The target is a PTS EIIA type-2 domain-containing protein from Companilactobacillus.

Target sequence: MKLNKNNVFANLPMSNYDEVKALSLISYAVAKKLNISEQEVKSSFLSREATCSSSIGEKIAIPKASASEVSEPQIFAFTSEMPIDWVSVDDKPVNIFLAIVAKSNVDIDYEGIKKQLLKNAEKLQKSKIDPDQLTNTINDLLLQGVEI

Starting minibinder sequence: QTDLEAFLRDVLDLTQDKGMPLDERVFLRHVAGLLAEEASGITREEEHQTPEFQAVFRILNGEPQ

The predicted pose of the binder on its target:
Amino acid sequence: MKLNKNNVFANLPMSNYDEVKALSLISYAVAKKLNISEQEVKSSFLSREATCSSSIGEKIAIPKASASEVSEPQIFAFTSEMPIDWVSVDDKPVNIFLAIVAKSNVDIDYEGIKKQLLKNAEKLQKSKIDPDQLTNTINDLLLQGVEI
Amino acid sequence: QTDLEAFLRDVLDLTQDKGMPLDERVFLRHVAGLLAEEASGITREEEHQTPEFQAVFRILNGEPQ
Repeated sequence: MKLNKNNVFANLPMSNYDEVKALSLISYAVAKKLNISEQEVKSSFLSREATCSSSIGEKIAIPKASASEVSEPQIFAFTSEMPIDWVSVDDKPVNIFLAIVAKSNVDIDYEGIKKQLLKNAEKLQKSKIDPDQLTNTINDLLLQGVEI
Repeated sequence: QTDLEAFLRDVLDLTQDKGMPLDERVFLRHVAGLLAEEASGITREEEHQTPEFQAVFRILNGEPQ
């Protein structure tokens, strides 16, 4: 699984954003890139988040949505200029999002992705402003990850 | 109305209670956020015109980040 640099939205001006607003913005970008319903994508991101926080700690979240329209899992990266208040496992805000969109029954190694992101959290924070650097950093992590 | 606004404020205050179990905070936070969005009356078109959505729009159209 590989992050396309065209799916990277770095250093966004999300001032005074909360979880719902952040997922709304993410859904807008995702829906436009995938040419699918913004409302359905937003509903999926929000419903998945409401059942279990996508925060993995260290200012990182992995929002998840289901979409029958995608044939393979799709990955997007978002970073925020300002930390976003989030119900997080470690009570930290979030400023890096790795959003994953896949069909409902696709088996994705979320625990493997989480471990690689946390292992490299400092590097991700250093890369978060520069979309090319962020893309390369994330893809290096995913090369050690799971083929789906 | 005023009762809804007071209710939403109380729910949002509860989501800041870090002694509450994580799953309960997640659920309440999302319910409150969804209700606040509905109460705001902002349309999707108006939301798209905010600086944050316009920043995404410019990236979608190939502008340098």

All structures and binding outcomes here are computed predictions, not measurements.

The binder's F57, in helix 4, only grazes the target's Y28. Is F57W a help, a hindrance or neither for predicted binding? Neither, really, so the starting design remains the running best. The tryptophan also just brushes Y28, which suggests that the larger ring finds no more surface to cover.

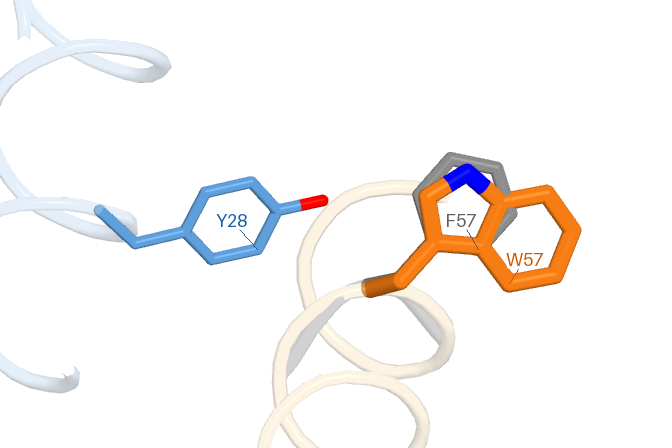
F57W beside target Y28, with the old side chain in gray, the new one in orange and the target in blue. In every panel, a dashed line is a polar contact in that particular model; the text goes by what most predictions agree on, which may be fewer bonds.

In binder helix 2, R25 lies against target V87 and forms a salt bridge with D91, while H30 hydrogen-bonds to target E19 and rests on E49 and A50. In helix 3, R44 skims target E38 and Q39, and H48 meets target Y28 and hydrogen-bonds to E38. How does R25L/H30N/R44M/H48F affect the predicted favourability of binding? It goes down sharply, and the mutant is dropped. It cannot be placed reliably on the target. Losing several polar interactions at once may be the cause, but no single mutation can be blamed.

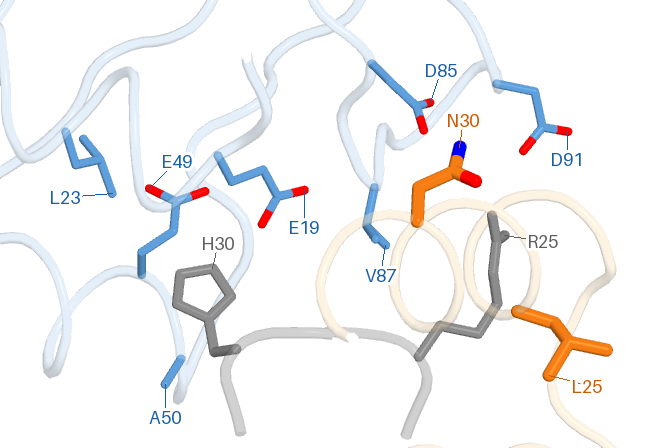
H30N and R25L laid onto the earlier design's pose, near target E19, E49, A50, V87 and D91.

Binder R44 sits at the fringe of target E38 and Q39, while E52, in helix 4, lies against target Y17 and L25. Is R44N/E52F worth pursuing? No, it is predicted to bind far worse. No dependable bound arrangement emerges. A rigid ring may fit poorly where the flexible glutamate sits, though its effect cannot be separated from that of R44N.

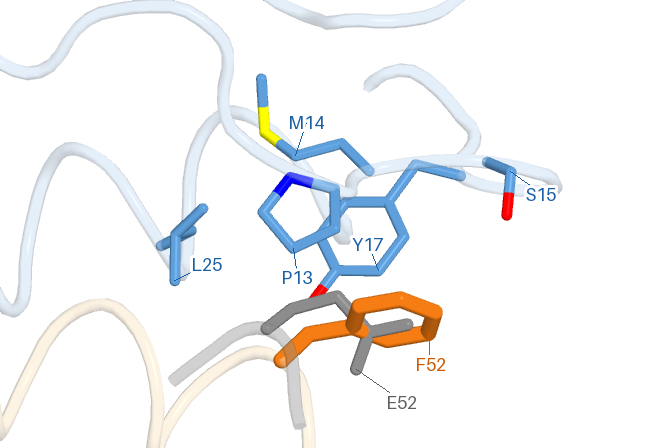
E52F with target P13, Y17 and L25.

L22, in the loop before binder helix 2, touches target V87 and V89. Where does L22F stand relative to the running best in predicted binding? Level with it, so leucine stays. The phenylalanine keeps both valine contacts and reaches target S53 and S88, and binder L34 now meets target V20. The extra contacts bring no clear benefit.

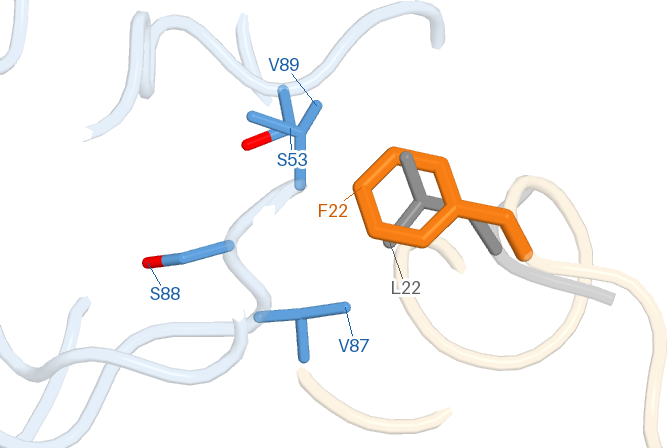
L22F among target S53, V87, S88 and V89.

V56, in binder helix 4, nestles among target F9, L12, L25, Y28 and A29. What is the verdict on V56F: help, hindrance or neither? A large hindrance to predicted binding, and valine is kept. The mutant has no trustworthy placement. The likely reason is that valine already fills this hydrophobic pocket, leaving no room for a ring.

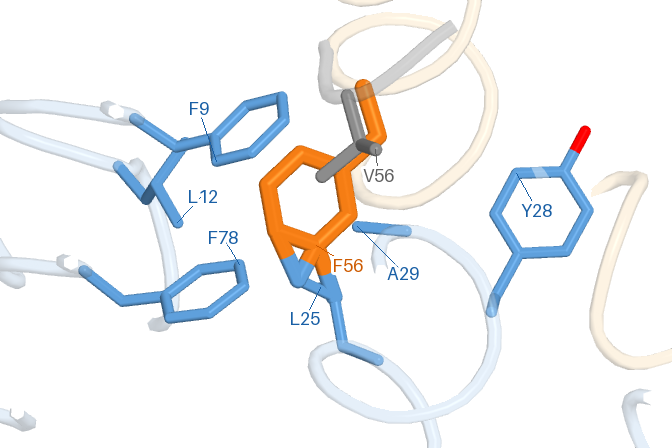
V56F among target F9, L12, L25, Y28 and A29.

K18, in binder helix 1, contacts target D91, and A55, in helix 4, contacts target P13. What does K18R/A55L do to the computed favourability of binding? It is essentially unaffected, and neither mutation is kept. The arginine finds no lasting partner, the leucine meets target L12, and the binder shifts. Its E5 and L8 reach target V20, and E5 pairs with target K42. Meanwhile its L22 leaves target V89, and its R25 leaves target V87 and D91. The gains and losses may cancel.

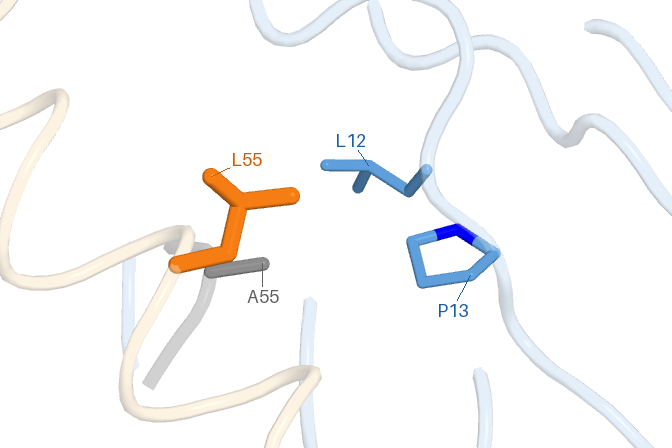
A55L beside target L12 and P13.

R29, in binder helix 2, pairs with target D85 and leans on V87. In helix 4, F53 covers target S24, L25 and Y28, I59 touches target F9, and L60 meets target F9, Y28, K32 and K33. Is R29V/F53P/I59M/L60H worth taking further? No, its modelled binding is far worse. The complex is too uncertain to read contacts from. Proline may disrupt helix 4, and valine cannot make a salt bridge, but neither effect is isolated.

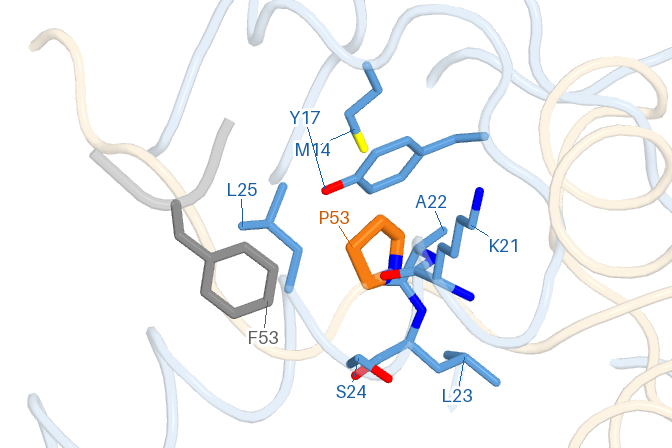
F53P laid onto the earlier design's pose, near target K21, S24 and L25.

The binder's last residue, Q65, hydrogen-bonds to the backbone of target V8 and A10 and rests against P131. Where does Q65M stand against the running best? Behind it in predicted binding, so glutamine stays. The methionine holds no stable contact with the target, probably because it lacks the amide that fastens this tail to the target's strand.

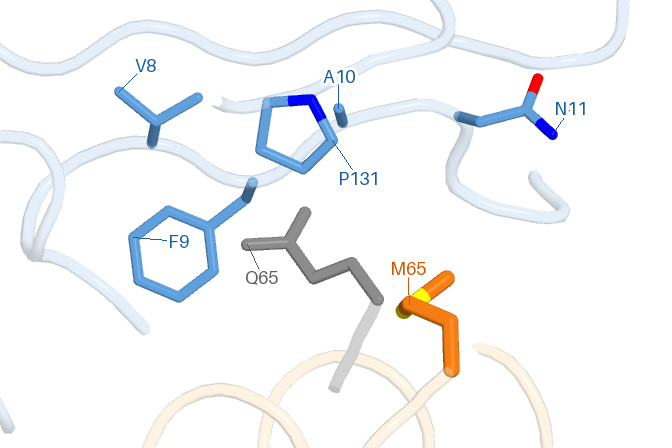
Q65M with target V8, F9, A10 and P131.

Binder Q1 has no regular partner on the target, while H30 hydrogen-bonds to target E19 and touches E49 and A50. Is Q1M/H30N a help, a hindrance or neither? A help to predicted binding, and it becomes the running best. N30 hydrogen-bonds to the backbone of target L46 and touches A50, while M1 stays free. Binder R29 gains a salt bridge to target E19. Binder R9 gains one to target D18, although it also nears the like-charged K21. H30N is the likelier contributor, perhaps by freeing E19 for R29, but it is not tested alone.

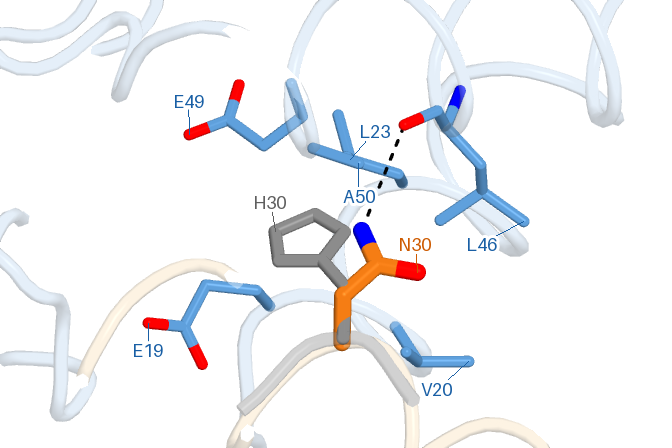
H30N among target E19, L46, E49 and A50.

Binder R29 now contacts target E19 and V87, and N30 meets target L46 and A50. E46, in binder helix 3, has no consistent contact, and F53 covers target S24, L25 and Y28. How is the predicted favourability of binding affected by R29K/N30L/E46Q/F53Y? It goes up, and all four mutations are carried forward. K29 forms salt bridges with target E19 and D85, and L30 lies across target E19, E49 and A50. Y53 stays against target L25 and Y28 and hydrogen-bonds to the L25 backbone, while Q46 remains free. Binder E52 gains a hydrogen bond to target Y17, and binder R9 leaves target D18 and K21. Fuller charge pairing, leucine's nonpolar bulk and tyrosine's hydroxyl could each contribute.

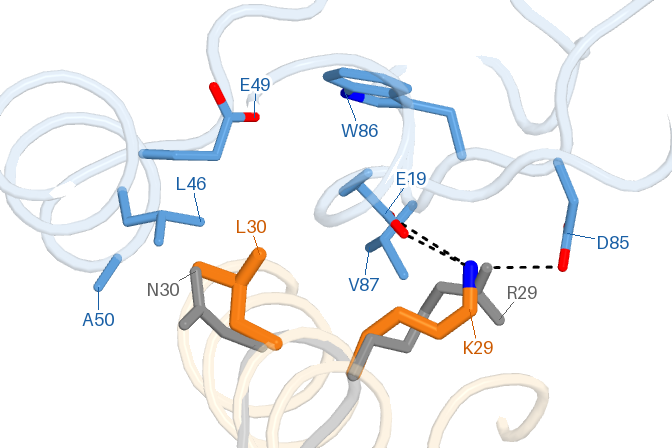
R29K and N30L with target E19, E49, A50, D85 and V87.

Binder K18 pairs with target D91, and K29 with target E19 and D85. Binder Y53 sits on target L25 and Y28, and V56 fills the adjoining pocket. Is K18R/K29F/Y53W/V56Y worth pursuing? No, it is expected to bind far worse. No credible binding position is found. As with V56F, a ring at position 56 probably overfills the pocket, and the loss of K29's charge or the bulk of W53 may add to the damage.

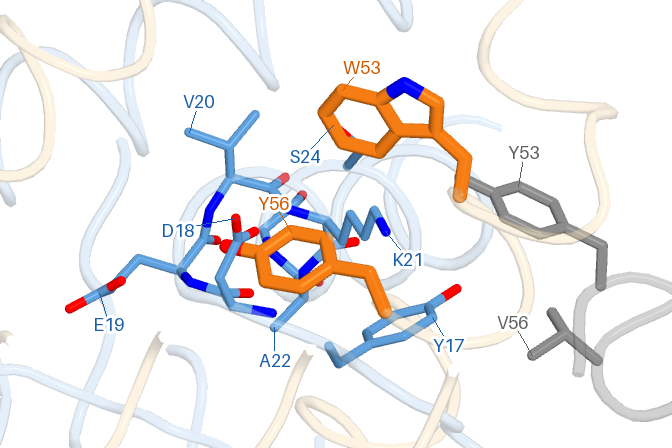
V56Y and Y53W laid onto the earlier design's pose, with target residues Y17 through S24.

M20, in the loop after binder helix 1, makes no sustained contact with the target. Where does M20Q stand relative to the running best? Ahead in predicted binding, so it takes over. Q20 only brushes target T51, and the larger changes lie elsewhere. Binder D3 and the backbone of M1 hydrogen-bond to target Q39, and D3 also meets target K42. Binder K18 lets go of target D91, and binder L22 of target V87. The benefit may be indirect, with a more polar loop letting helix 1 settle differently.

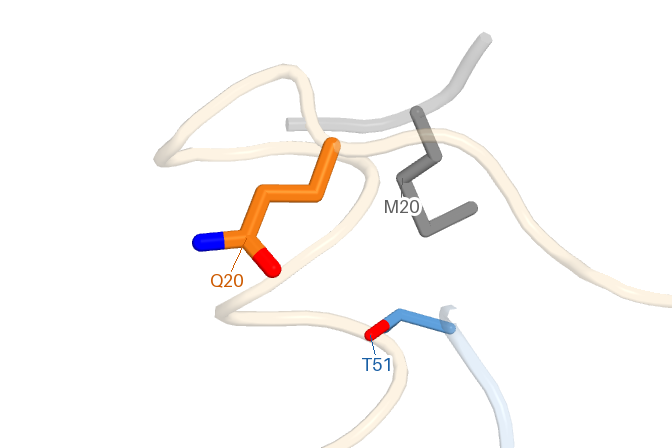
M20Q near target T51, with the old binder laid onto the new pose.

Binder R44 now forms a salt bridge with target E38, close to the like-charged K42, and H48 contacts target Y28 and E38. In helix 4, R58 has no fixed partner and I59 touches target F9. Does R44K/H48K/R58K/I59A help, hinder or do neither? Neither, by prediction, and the running best stands. K44 and K48 merely graze target E38 and Y28 respectively, K58 stays free, and A59 still reaches target F9. Binder L60 gains contact with target Y28, and binder E47 no longer sits near the like charge of target E38, which may offset the losses.

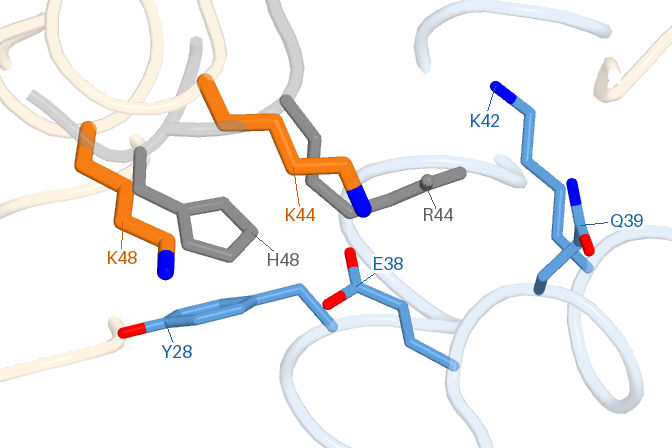
R44K and H48K with target Y28, E38, Q39 and K42.

In binder helix 2, R25 rests on target V87 and F27 on target A50. Binder R44 pairs with target E38, while E52 lies among target P13, Y17 and L25 and hydrogen-bonds to Y17. Does R25L/F27Y/R44H/E52K merit following up? No, its predicted binding is far worse. Its position on the target is unresolved, so contacts cannot explain the result. R25L and a replacement of E52 each appear in an earlier steep decline, which makes them suspects, but neither is tested alone.

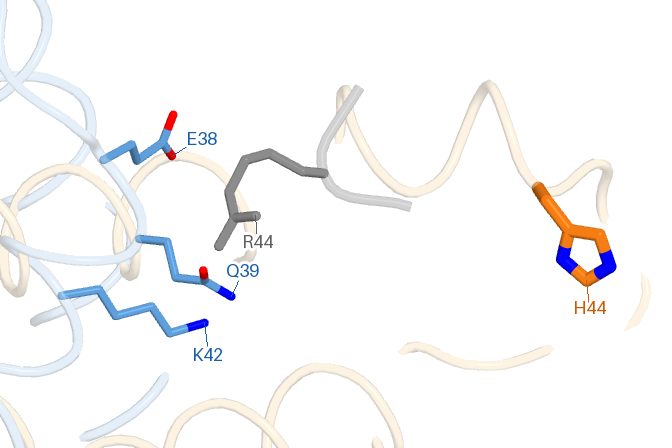
R44H laid onto the earlier design's pose, near target E38, Q39 and K42.

Binder K29 bridges target E19 and D85, and G33, a turn further along helix 2, is just within reach of target V20. How does K29R/G33A change the computed favourability of binding? Hardly at all, so it is not adopted. R29 keeps the salt bridge to target E19 and leans on V87 but lacks the bridge to D85. A33 settles against target V20, and this small hydrophobic gain may balance the lost pairing.

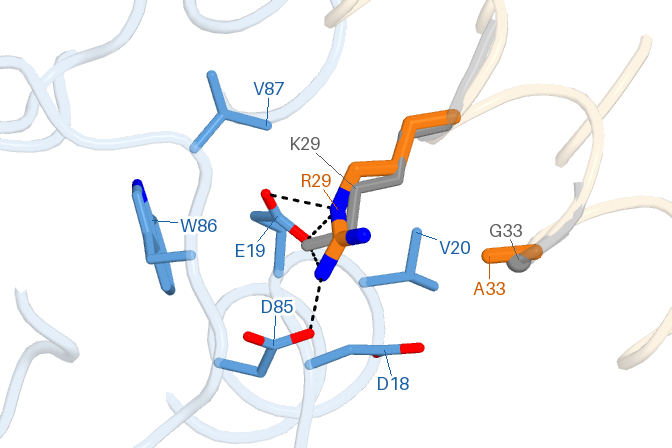
K29R and G33A with target E19, V20, D85 and V87.

P51, in binder helix 4, makes glancing contact with target P13. Where does P51T fall against the running best? Level with it in predicted binding, and proline stays. The threonine's contact is just as slight. Binder A55 gains contact with target P13, while E52 loses its hydrogen bond to target Y17, which suggests that this bond is not essential.

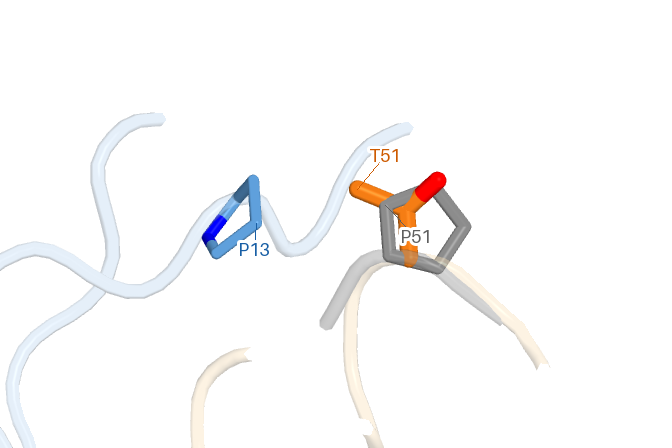
P51T beside target P13.

D13, in binder helix 1, has no settled contact, and Q20 brushes target T51. Binder K29 pairs with target E19 and D85, and Y53 hydrogen-bonds to the backbone of target S24 and L25. Is D13S/Q20M/K29R/Y53F a help, a hindrance or neither? A hindrance to predicted binding, and it is set aside. S13 and M20 are free, and R29 keeps both salt bridges and adds a hydrogen bond to the D85 backbone. F53 stays in place without the tyrosine's hydrogen bonds. Binder M1 and D3 lose their hold around target Q39 and K42, while contacts return at target V87 and D91. This largely reverses the changes seen with M20Q, so Q20M plausibly contributes, perhaps along with the missing hydroxyl.

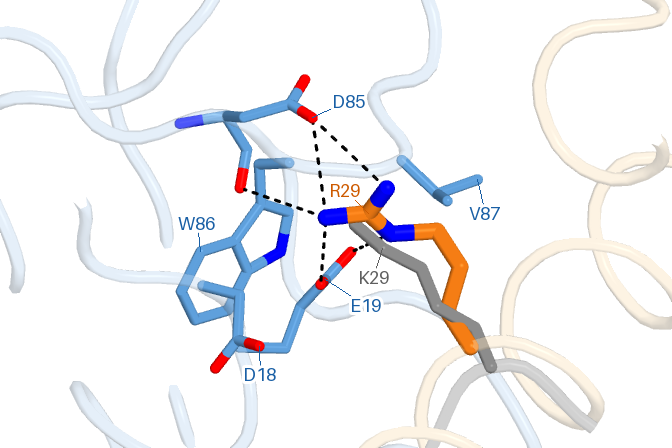
K29R with target E19, D85 and V87.

V11, in binder helix 1, sits against target S47. What happens to the predicted favourability of binding with V11T? It stays about the same, and valine is retained. The threonine lightly touches target S47 and A50, and binder Q20 makes firmer contact with target T51. The similar shapes of valine and threonine may explain the tolerance.

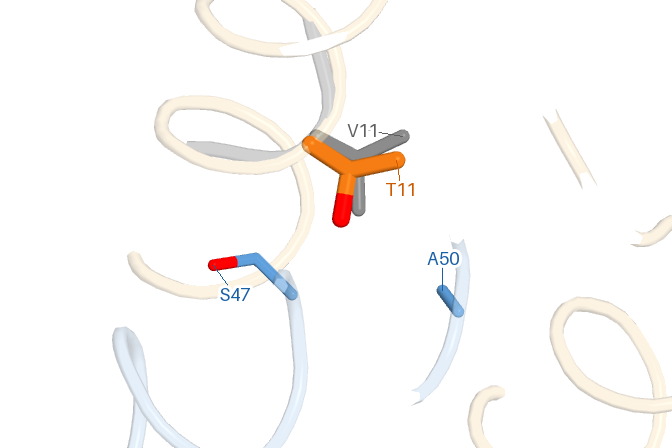
V11T beside target S47 and A50.

The best design overall is the one reached with M20Q. It carries Q1M/M20Q/R29K/H30L/E46Q/F53Y and is predicted to bind far better than the start, with a confidently modelled interface.

Final sequence: MTDLEAFLRDVLDLTQDKGQPLDERVFLKLVAGLLAEEASGITREQEHQTPEYQAVFRILNGEPQ

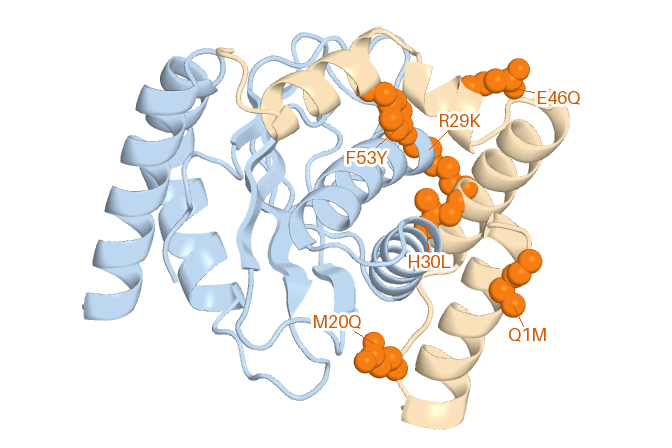
The whole final complex, with the target in pale blue, the binder in pale orange and the side chains that differ from the start as orange spheres.

Against this target, the predictions favor a compact hydrophobic side chain at binder position 56, in the pocket of target F9, L12, L25, Y28 and A29. Beside it, the best design uses tyrosine at 53, whose ring covers target L25 and Y28 while its hydroxyl can reach the backbone. Glutamine at 65 ties the tail to the backbone of target V8 and A10.

On helix 2, the favored combination is a positive residue at 29, facing target E19 and D85, and leucine at 30, against target V20, L46 and A50, although these choices are only tested alongside other mutations. Glutamine is preferred to methionine at 20, apparently because it helps the binder's N-terminus meet target Q39 and K42. Further along helix 1, F7, V11 and L14 line the target helix from L46 to T51.

The substitutions tried at binder positions 11, 22, 51 and 57 make little predicted difference. The predictions argue against an aromatic ring at 56 and against losing the amide at 65. Less certainly, since these appear only in combinations, they also warn against proline at 53, a nonpolar residue at 25 or 29, and replacing the glutamate at 52.